# Nanobody variants against a fungal COX assembly protein

The target was a mitochondrial COX assembly protein from Eurotiomycetidae, and the sequence used may represent one domain of it. The binding site was mostly helical, with a short loop between helices, and it mixed hydrophobic side chains with polar and charged ones.

Target sequence: MSASSEAQPASTPQHLNIHNPLPLSATQEQQVKEIYYKRVRGYCAPEIKAFAECARGRTFTTTWVCREQRLAMNTCMLAHAKPEELDRAREEWFAGREARRREREEQEAAVEKRRQEVIKMMREDDMK

Starting nanobody: EVQLVESGGGLVQAGGSLRLSCVASGIEFGPFPMAWYRQPPGNERDWVATILLGMTFYADSVKGRFTVSRDNAKNTLYLQMNSLEPEDTATYYCWDIVRDIWGQGTLVTVSS

Modelled complex:
Amino acid sequence: MSASSEAQPASTPQHLNIHNPLPLSATQEQQVKEIYYKRVRGYCAPEIKAFAECARGRTFTTTWVCREQRLAMNTCMLAHAKPEELDRAREEWFAGREARRREREEQEAAVEKRRQEVIKMMREDDMK
Amino acid sequence: EVQLVESGGGLVQAGGSLRLSCVASGIEFGPFPMAWYRQPPGNERDWVATILLGMTFYADSVKGRFTVSRDNAKNTLYLQMNSLEPEDTATYYCWDIVRDIWGQGTLVTVSS
């Protein structure tokens, strides 16, 4: 006999876990990766631009001349190009799906509202 | 363990096109910046193009003719070279900027 009263394993609370989603398609995973790259770019844009400006216009190897800029860029990207940032990109992707769905629904409702307003205006014209 | 291997070089007539590839093994490119350099015969390596996180930069001598791109799923960096001129003759190298790793190069010869 169970000394602790468990309801049953099958009756444990259903976990609504937005962080363990259904497997994404290859296209959806690519969209998540694009968000991830955009996020890393956002954090490190100054360092990336500084290296690019140093390297531009050089006719010799840039590995030695732009070392400080390269190391600053590398440090920033290593600090932000982490698995946790990929997880945040996945969360942003899911939030974007719901926001886009909500926006489409709002747009469809606005179109219908305008259609009804036009119909009402046409009926008011008929009263002249 | 980490290697970059260029391919796609060859002999081409002036005005022609080539697409170079650089395949990485032992690493994933990820968001990290990559570049193309070229070494004309008897000269030092010159910068050609850089790609970082979807941004692209080009040397003035190749703007409008060359396009750098990447396919992270294939772990491959590309250089599309159009309207080739004899002065584009060089050994082309890819460079992993963060890891400071160079490929062995691929020779492009543009005949007049």
């Amino acid at each position: 006999m169970s000394a602790s009263s468990e309801a049953q394993p099958a009756s444990t609370p259903q976990h609504l876990n937005i962080h363990n989603p259904l497997p994404l398609s290859a296209t959806q995973e690519q969209q998540v990766k694009e968000i991830y790259y955009k996020r890393v770019r956002g954090y490190c844009a100054p360092e990336i631009k500084a290296f690019a400006e140093c390297a531009r216009g050089r006719t010799f190897t840039t590995t030695w001349v732009c070392r400080e800029q390269r190391l600053a860029m590398n440090t920033c990207m290593l600090a932000h190009a982490k698995p946790e940032e990929l997880d945040r990109a996945r969360e942003e992707w899911f939030a974007g799906r719901e926001a886009r769905r909500r926006e489409r629904e709002e747009q469809e409702a606005a179109v219908e509202k305008r259609r009804q307003e036009v119909i009402k205006m046409m009926r008011e014209d008929d009263m002249k | 363990e980490v290697q970059l291997v260029e391919s796609g070089g060859g002999l081409v007539q002036a005005g022609g096109s080539l697409r170079l590839s650089c395949v990485a093994s032992g690493i994933e490119f990820g968001p990290f910046p990559m570049a193309w350099y070229r070494q004309p015969p008897g000269n030092e390596r010159d910068w050609v193009a850089t790609i970082l996180l979807g941004m692209t930069f080009y040397a003035d001598s190749v703007k409008g003719r060359f396009t750098v791109s990447r396919d992270n799923a294939k772990n491959t960096l590309y250089l599309q070279m159009n309207s080739l001129e004899p002065e584009d003759t060089a050994t082309y190298y890819c460079w992993d900027i963060v890891r400071d790793i160079w490929g062995q190069g691929t020779l492009v010869t543009v005949s007049s």

All structures were predicted, and every outcome was computed from their interfaces, not measured. Residues are numbered sequentially along each chain, not by an antibody scheme. Each variant was compared with its parent, the best design up to that point.

In the starting model, the binder's CDR1 residues Pro31, Phe32 and Pro33 gathered around target Met77. In CDR2, Leu52 met target Ile48, while Leu53 lay against target Tyr37, Val40, Arg41 and Met77. CDR3 reached target Thr63, Arg70 and Asn74.

## 1. Gly54 to Glu

Changing Gly54 to Glu in CDR2 left the modelled interaction about as strong as before. Glycine had no consistent contact with the target, whereas glutamate formed a salt bridge with target Arg41. The charges were complementary, but the cost of stripping water from a carboxylate may have cancelled the benefit. The starting design remained the parent.

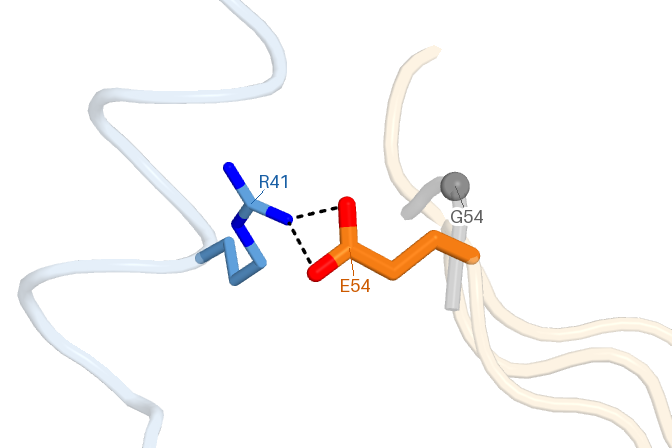
Gly54 to Glu beside target Arg41, with the old residue in gray, the new side chain in orange and the target residue in blue. Throughout, dashed lines are the polar contacts of just the one model drawn; the text follows the consensus of the predictions, so the two can differ.

## 2. Leu52 to Tyr

Leu52 to Tyr, also in CDR2, gave a predicted loss. Leucine had rested against target Ile48, but with tyrosine the binder could not be placed reliably, so the new contacts were unknown. One plausible reading is that a large ring with a polar tip fitted poorly where an aliphatic side chain had been. The change was dropped.

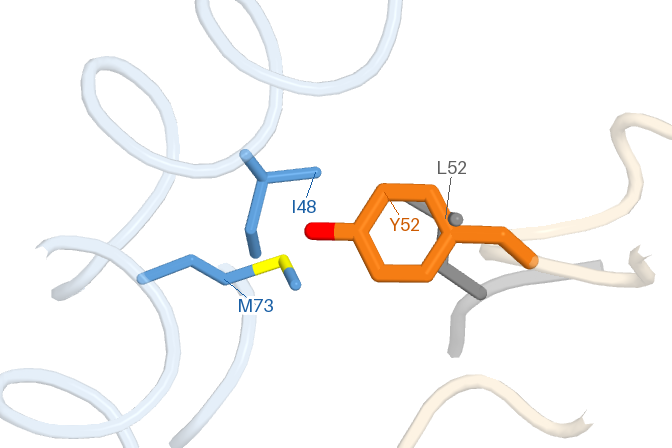
Leu52 to Tyr, with target Ile48 and Met73.

## 3. Asp100 to Asn

The CDR3 change Asp100 to Asn made no appreciable difference to the prediction. Aspartate had only grazed target Arg70, and asparagine found no lasting partner. Since the change removed a negative charge while roughly preserving shape, attraction to that arginine probably contributed little in this parent. Asp100 stayed.

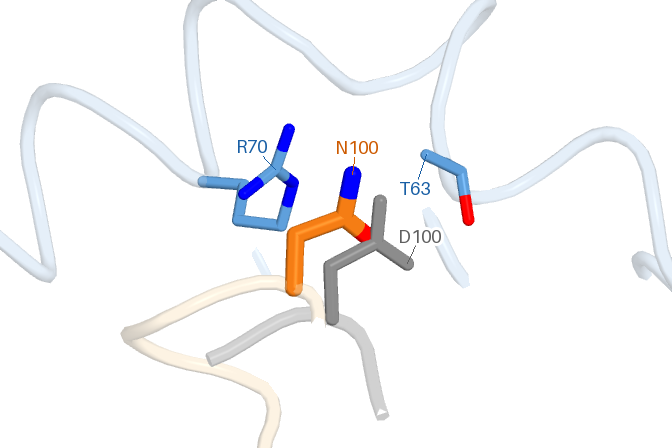
Asp100 to Asn near target Thr63 and Arg70.

## 4. Phe57 to Gln

With Phe57 changed to Gln in CDR2, the variant came out level with its parent in the prediction. Neither residue held a persistent contact with the target, which may explain why an aromatic ring and a polar amide served equally well. The parent kept its phenylalanine.

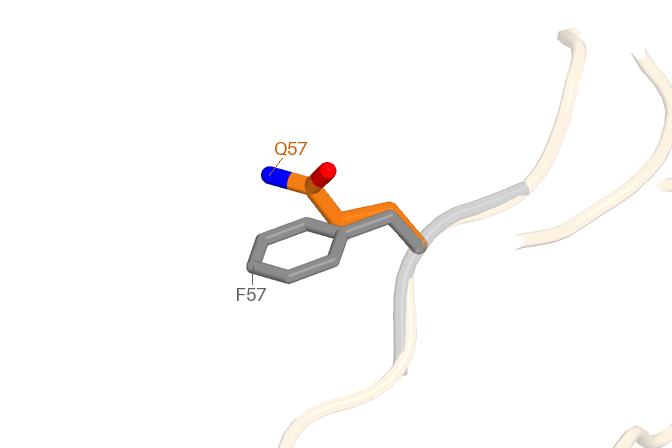
Phe57 to Gln, with the old binder laid onto the new pose and no target residue close enough to draw.

## 5. Met55 to Tyr

Met55 to Tyr in CDR2 produced neither a predicted gain nor a loss. Methionine had brushed target Arg41 and Ile48, while tyrosine did not settle against the target. Elsewhere, binder framework residue Trp47 picked up a contact with target Thr59. The methionine contacts may have been too light to miss, or the framework contact may have compensated. The change was not kept.

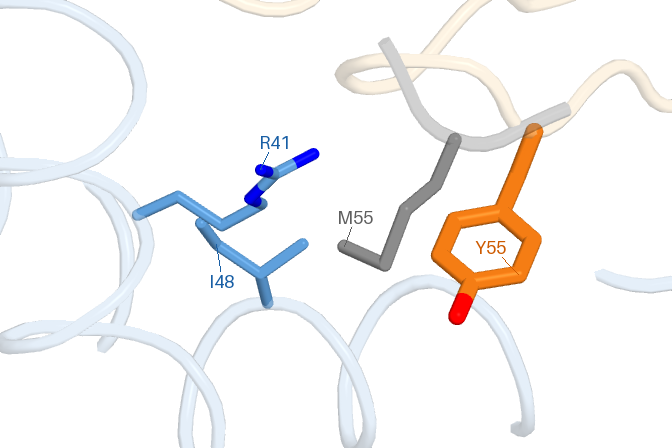
Met55 to Tyr, shown with target Arg41 and Ile48.

## 6. Leu52 to Ile

Changing Leu52 to Ile in CDR2 was predicted to stabilize the complex. Where leucine had reached only target Ile48, isoleucine also met Phe51 and Met73. The two side chains are isomers of similar hydrophobicity, so the gain probably came from shape: branching nearer the backbone appeared to suit this nonpolar patch. This variant became the parent.

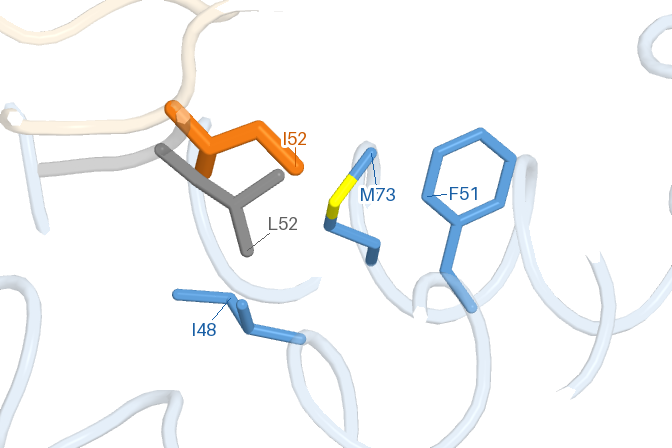
Leu52 to Ile among target Ile48, Phe51 and Met73.

## 7. Met55 to Phe

The modelled interaction got weaker when Met55 in CDR2 was changed to Phe. In the new parent, methionine lay against target Arg41 and Ile48. Phenylalanine maintained neither contact, and binder Leu53 also lost touch with target Val40.

Tyrosine had been tolerated here when methionine was only skimming the surface. With Ile52 present, methionine was more fully engaged, so an aromatic replacement probably had more to lose. Met55 was retained.

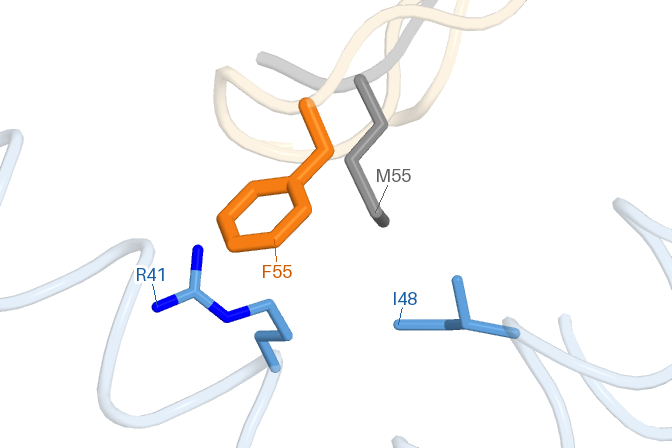
Met55 to Phe, shown with target Arg41 and Ile48.

## 8. Phe32 to Glu

Phe32 to Glu in CDR1 left predicted binding essentially unchanged. The ring had leaned on target Leu78, while glutamate, a poor match for a hydrocarbon side chain, had no regular partner. New contacts appeared in the binder's framework: its Tyr37 touched target Thr59 and hydrogen-bonded to target Thr62, and its Arg45 met target Phe60. These may have offset the lost ring contact. The change was not carried forward.

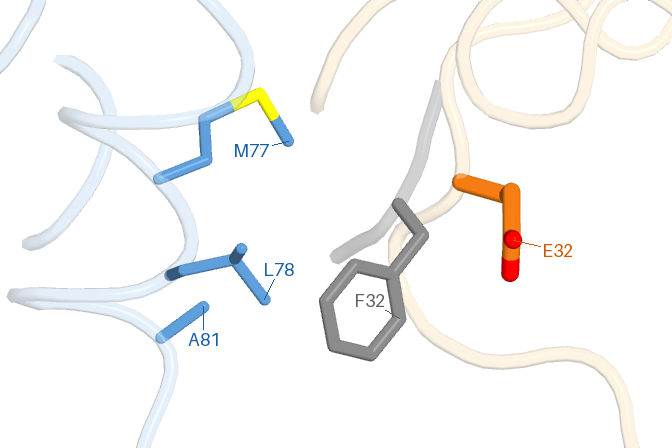
Phe32 to Glu near target Met77, Leu78 and Ala81.

## 9. Ile52 to His

Ile52 to His in CDR2 brought a large predicted loss. Isoleucine had nestled against target Ile48, Phe51 and Met73, and the histidine variant yielded no dependable binding arrangement. Taken with the tyrosine result, this suggested that the patch was ill suited to flat rings bearing polar atoms, although shape and polarity could not be separated as causes. Ile52 stayed.

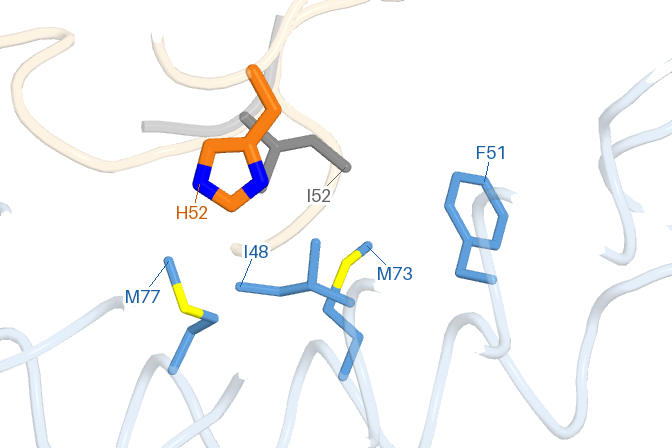
Ile52 to His, with target Ile48, Phe51, Met73 and Met77.

## 10. Val98 to Met

The CDR3 variant Val98 to Met came out ahead in the prediction. Methionine kept valine's contacts with target Asn74 and Leu78 and added a backbone hydrogen bond to Asn74, while neighboring binder Ile97 lost its own to that residue. Further away, binder Arg45 met target Phe60, binder Asp100 met target Arg70, and the backbones of binder Trp47 and target Arg58 formed a hydrogen bond.

Because the local hydrogen bond was effectively traded, the benefit may have come from the longer, flexible side chain letting the whole binder seat differently. This variant, carrying Ile52 and Met98, became the parent.

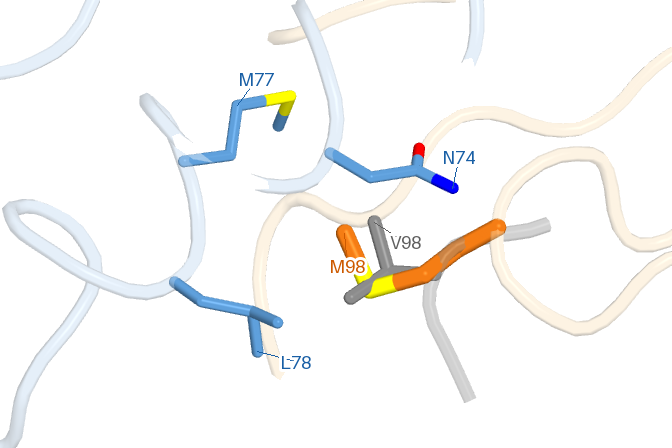
Val98 to Met beside target Asn74, Met77 and Leu78.

## 11. Ile97 to Leu

Changing Ile97 to Leu in CDR3 was neutral in the prediction. Both isomers lay against target Phe51 and Arg70 and made a backbone hydrogen bond to Arg70. Leucine added a backbone hydrogen bond to target Asn74, but binder Tyr37 parted from target Phe60, and binder Glu44 from target Thr59. Branching seemed to matter less here than at position 52, and Ile97 was kept.

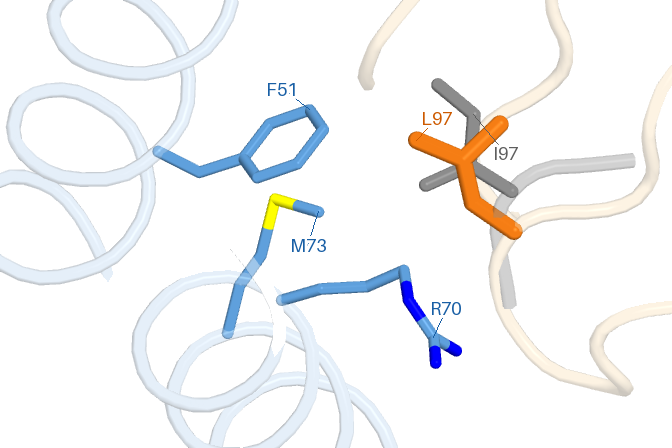
Ile97 to Leu, with target Phe51, Arg70 and Met73.

## 12. Gly54 to Asn

The modelled interaction got stronger with Gly54 changed to Asn in CDR2. Glycine had made only glancing contact with target Tyr37. Asparagine rested against that residue and hydrogen-bonded to target Glu34 and Arg41. Binder Phe32 also gained contact with target Ala81, and binder Ile52 with target Met77, although binder Leu53 gave up its backbone hydrogen bond to Arg41.

A neutral amide can both donate and accept hydrogen bonds, which may suit a spot flanked by opposite charges better than the glutamate tried in an earlier parent. This variant alone did not show which new contact mattered. It became the parent, adding Asn54 to Ile52 and Met98.

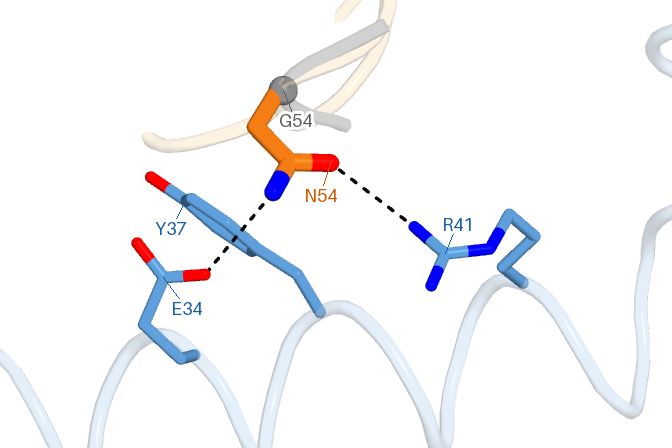
Gly54 to Asn near target Glu34, Tyr37 and Arg41.

## 13. Pro33 to Ile

Pro33 to Ile in CDR1 was predicted to destabilize the complex severely. Isoleucine touched target Met73 and Met77 just as proline had, so the contacts at this position did not explain the result. Its neighbors fared differently: binder Pro31 lost target Tyr36 and Tyr37, and binder Phe32 lost target Met77. Proline restricts the backbone and probably held CDR1 in a shape that presented those residues to the target. Pro33 was retained.

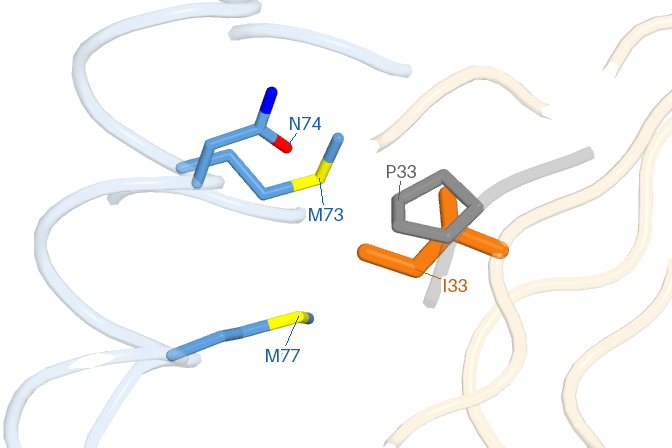
Pro33 to Ile, with target Met73, Asn74 and Met77.

## 14. Leu53 to Met

Leu53 to Met in CDR2 left the predicted stability of the complex about where it had been. Methionine covered the same target residues, Tyr37, Val40, Arg41 and Met77, as a flexible nonpolar chain of similar volume reasonably could. A hydrogen bond from binder framework Asn72 to target Tyr37 disappeared without an evident net cost. The parent kept Leu53.

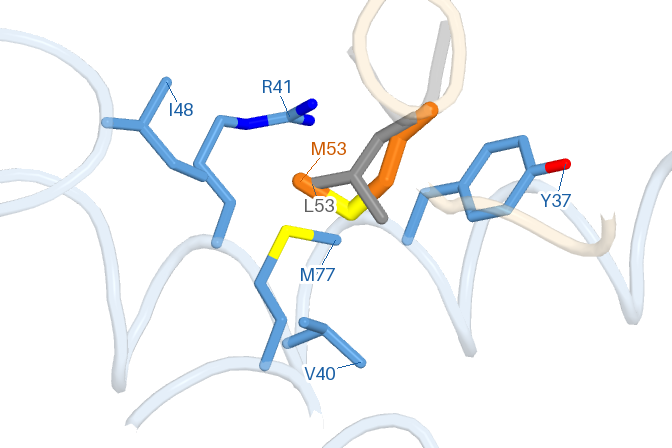
Leu53 to Met among target Tyr37, Val40, Arg41, Ile48 and Met77.

## 15. Tyr58 to Phe

The CDR2 variant Tyr58 to Phe roughly tied with its parent in the prediction. Tyrosine had made a backbone hydrogen bond to target Arg56, whereas phenylalanine had no sustained contact. The bond between binder Asn72 and target Tyr37 was again lost. Neither bond, nor the hydroxyl of Tyr58, appeared essential. The change was not adopted.

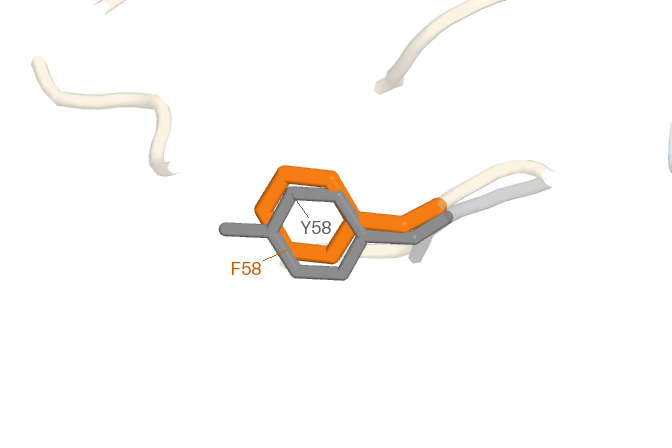
Tyr58 to Phe, with no target residue near enough to be drawn.

## 16. Asn54 to Ser

Changing Asn54 to Ser in CDR2 had little effect on the modelled interaction. Serine stayed against target Tyr37 but lacked asparagine's hydrogen bonds to target Glu34 and Arg41. This argued against those bonds as the main source of the earlier gain. What the two residues shared, a small neutral side chain in contact with the tyrosine, was a likelier explanation, perhaps along with a less flexible backbone than glycine's. Asn54 remained.

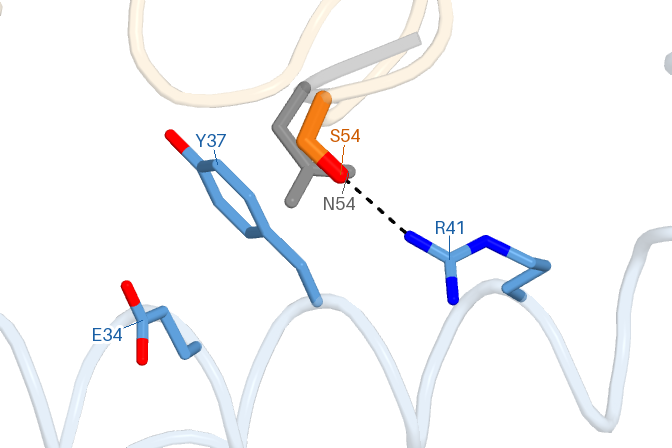
Asn54 to Ser near target Glu34, Tyr37 and Arg41.

## 17. Leu53 to Tyr

Leu53 to Tyr in CDR2 came out far behind in the prediction. Leucine had sat among target Tyr37, Val40, Arg41 and Met77, but the tyrosine variant's placement was too uncertain for its contacts to be read. Since methionine had been tolerated, this spot probably accepted pliable nonpolar chains but could not accommodate a bulky, rigid ring with a hydroxyl. The change was dropped.

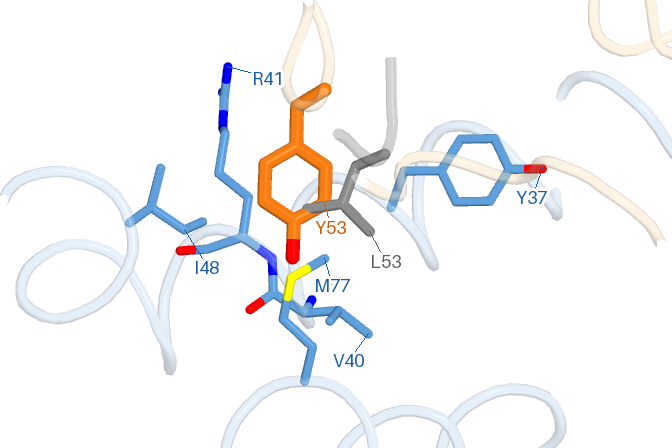
Leu53 to Tyr among target Tyr37, Val40, Arg41, Ile48 and Met77.

## The final design

The best design was variant 12, which combined Leu52 to Ile, Gly54 to Asn and Val98 to Met. It showed a large predicted gain over the starting nanobody, and its interface was modelled with confidence.

Final sequence: EVQLVESGGGLVQAGGSLRLSCVASGIEFGPFPMAWYRQPPGNERDWVATIILNMTFYADSVKGRFTVSRDNAKNTLYLQMNSLEPEDTATYYCWDIMRDIWGQGTLVTVSS

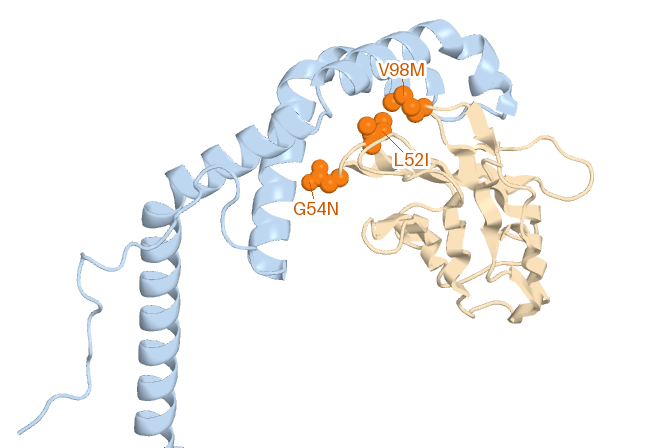
The whole final complex, with the target in pale blue, the binder in pale orange and the side chains that differ from the start as orange spheres.

## What this target wanted from a binder

The predictions favored closely fitting, nonaromatic hydrophobic side chains in CDR2. Isoleucine did best at binder position 52, where it ended up against target Ile48, Met73 and Met77. Position 53 took leucine or methionine against target Tyr37, Val40, Arg41 and Met77, and Met55 covered target Arg41 and Ile48. At position 54, a small neutral residue touching target Tyr37 was favored, with serine doing about as well as asparagine.

In CDR1 the models preferred proline at position 33, probably for loop shape, and in CDR3 they preferred methionine over valine at position 98, beside target Asn74 and Leu78. Position 97 accepted isoleucine or leucine. Binder Trp95, Trp102 and framework residues 37, 44, 45 and 47 extended the interface around the target's loop from Arg56 to Thr59 and the helix after it, but were never varied, so their requirements remained unknown.

The predictions argued most clearly against tyrosine or histidine at position 52, tyrosine at 53 and isoleucine at 33, and also against phenylalanine at 55 once Ile52 was present. Changing the charge at position 32, 54 or 100 brought no predicted gain, even when a salt bridge formed. Overall, the models seemed to reward side-chain fit and preserved loop shape more than additional polar bonds.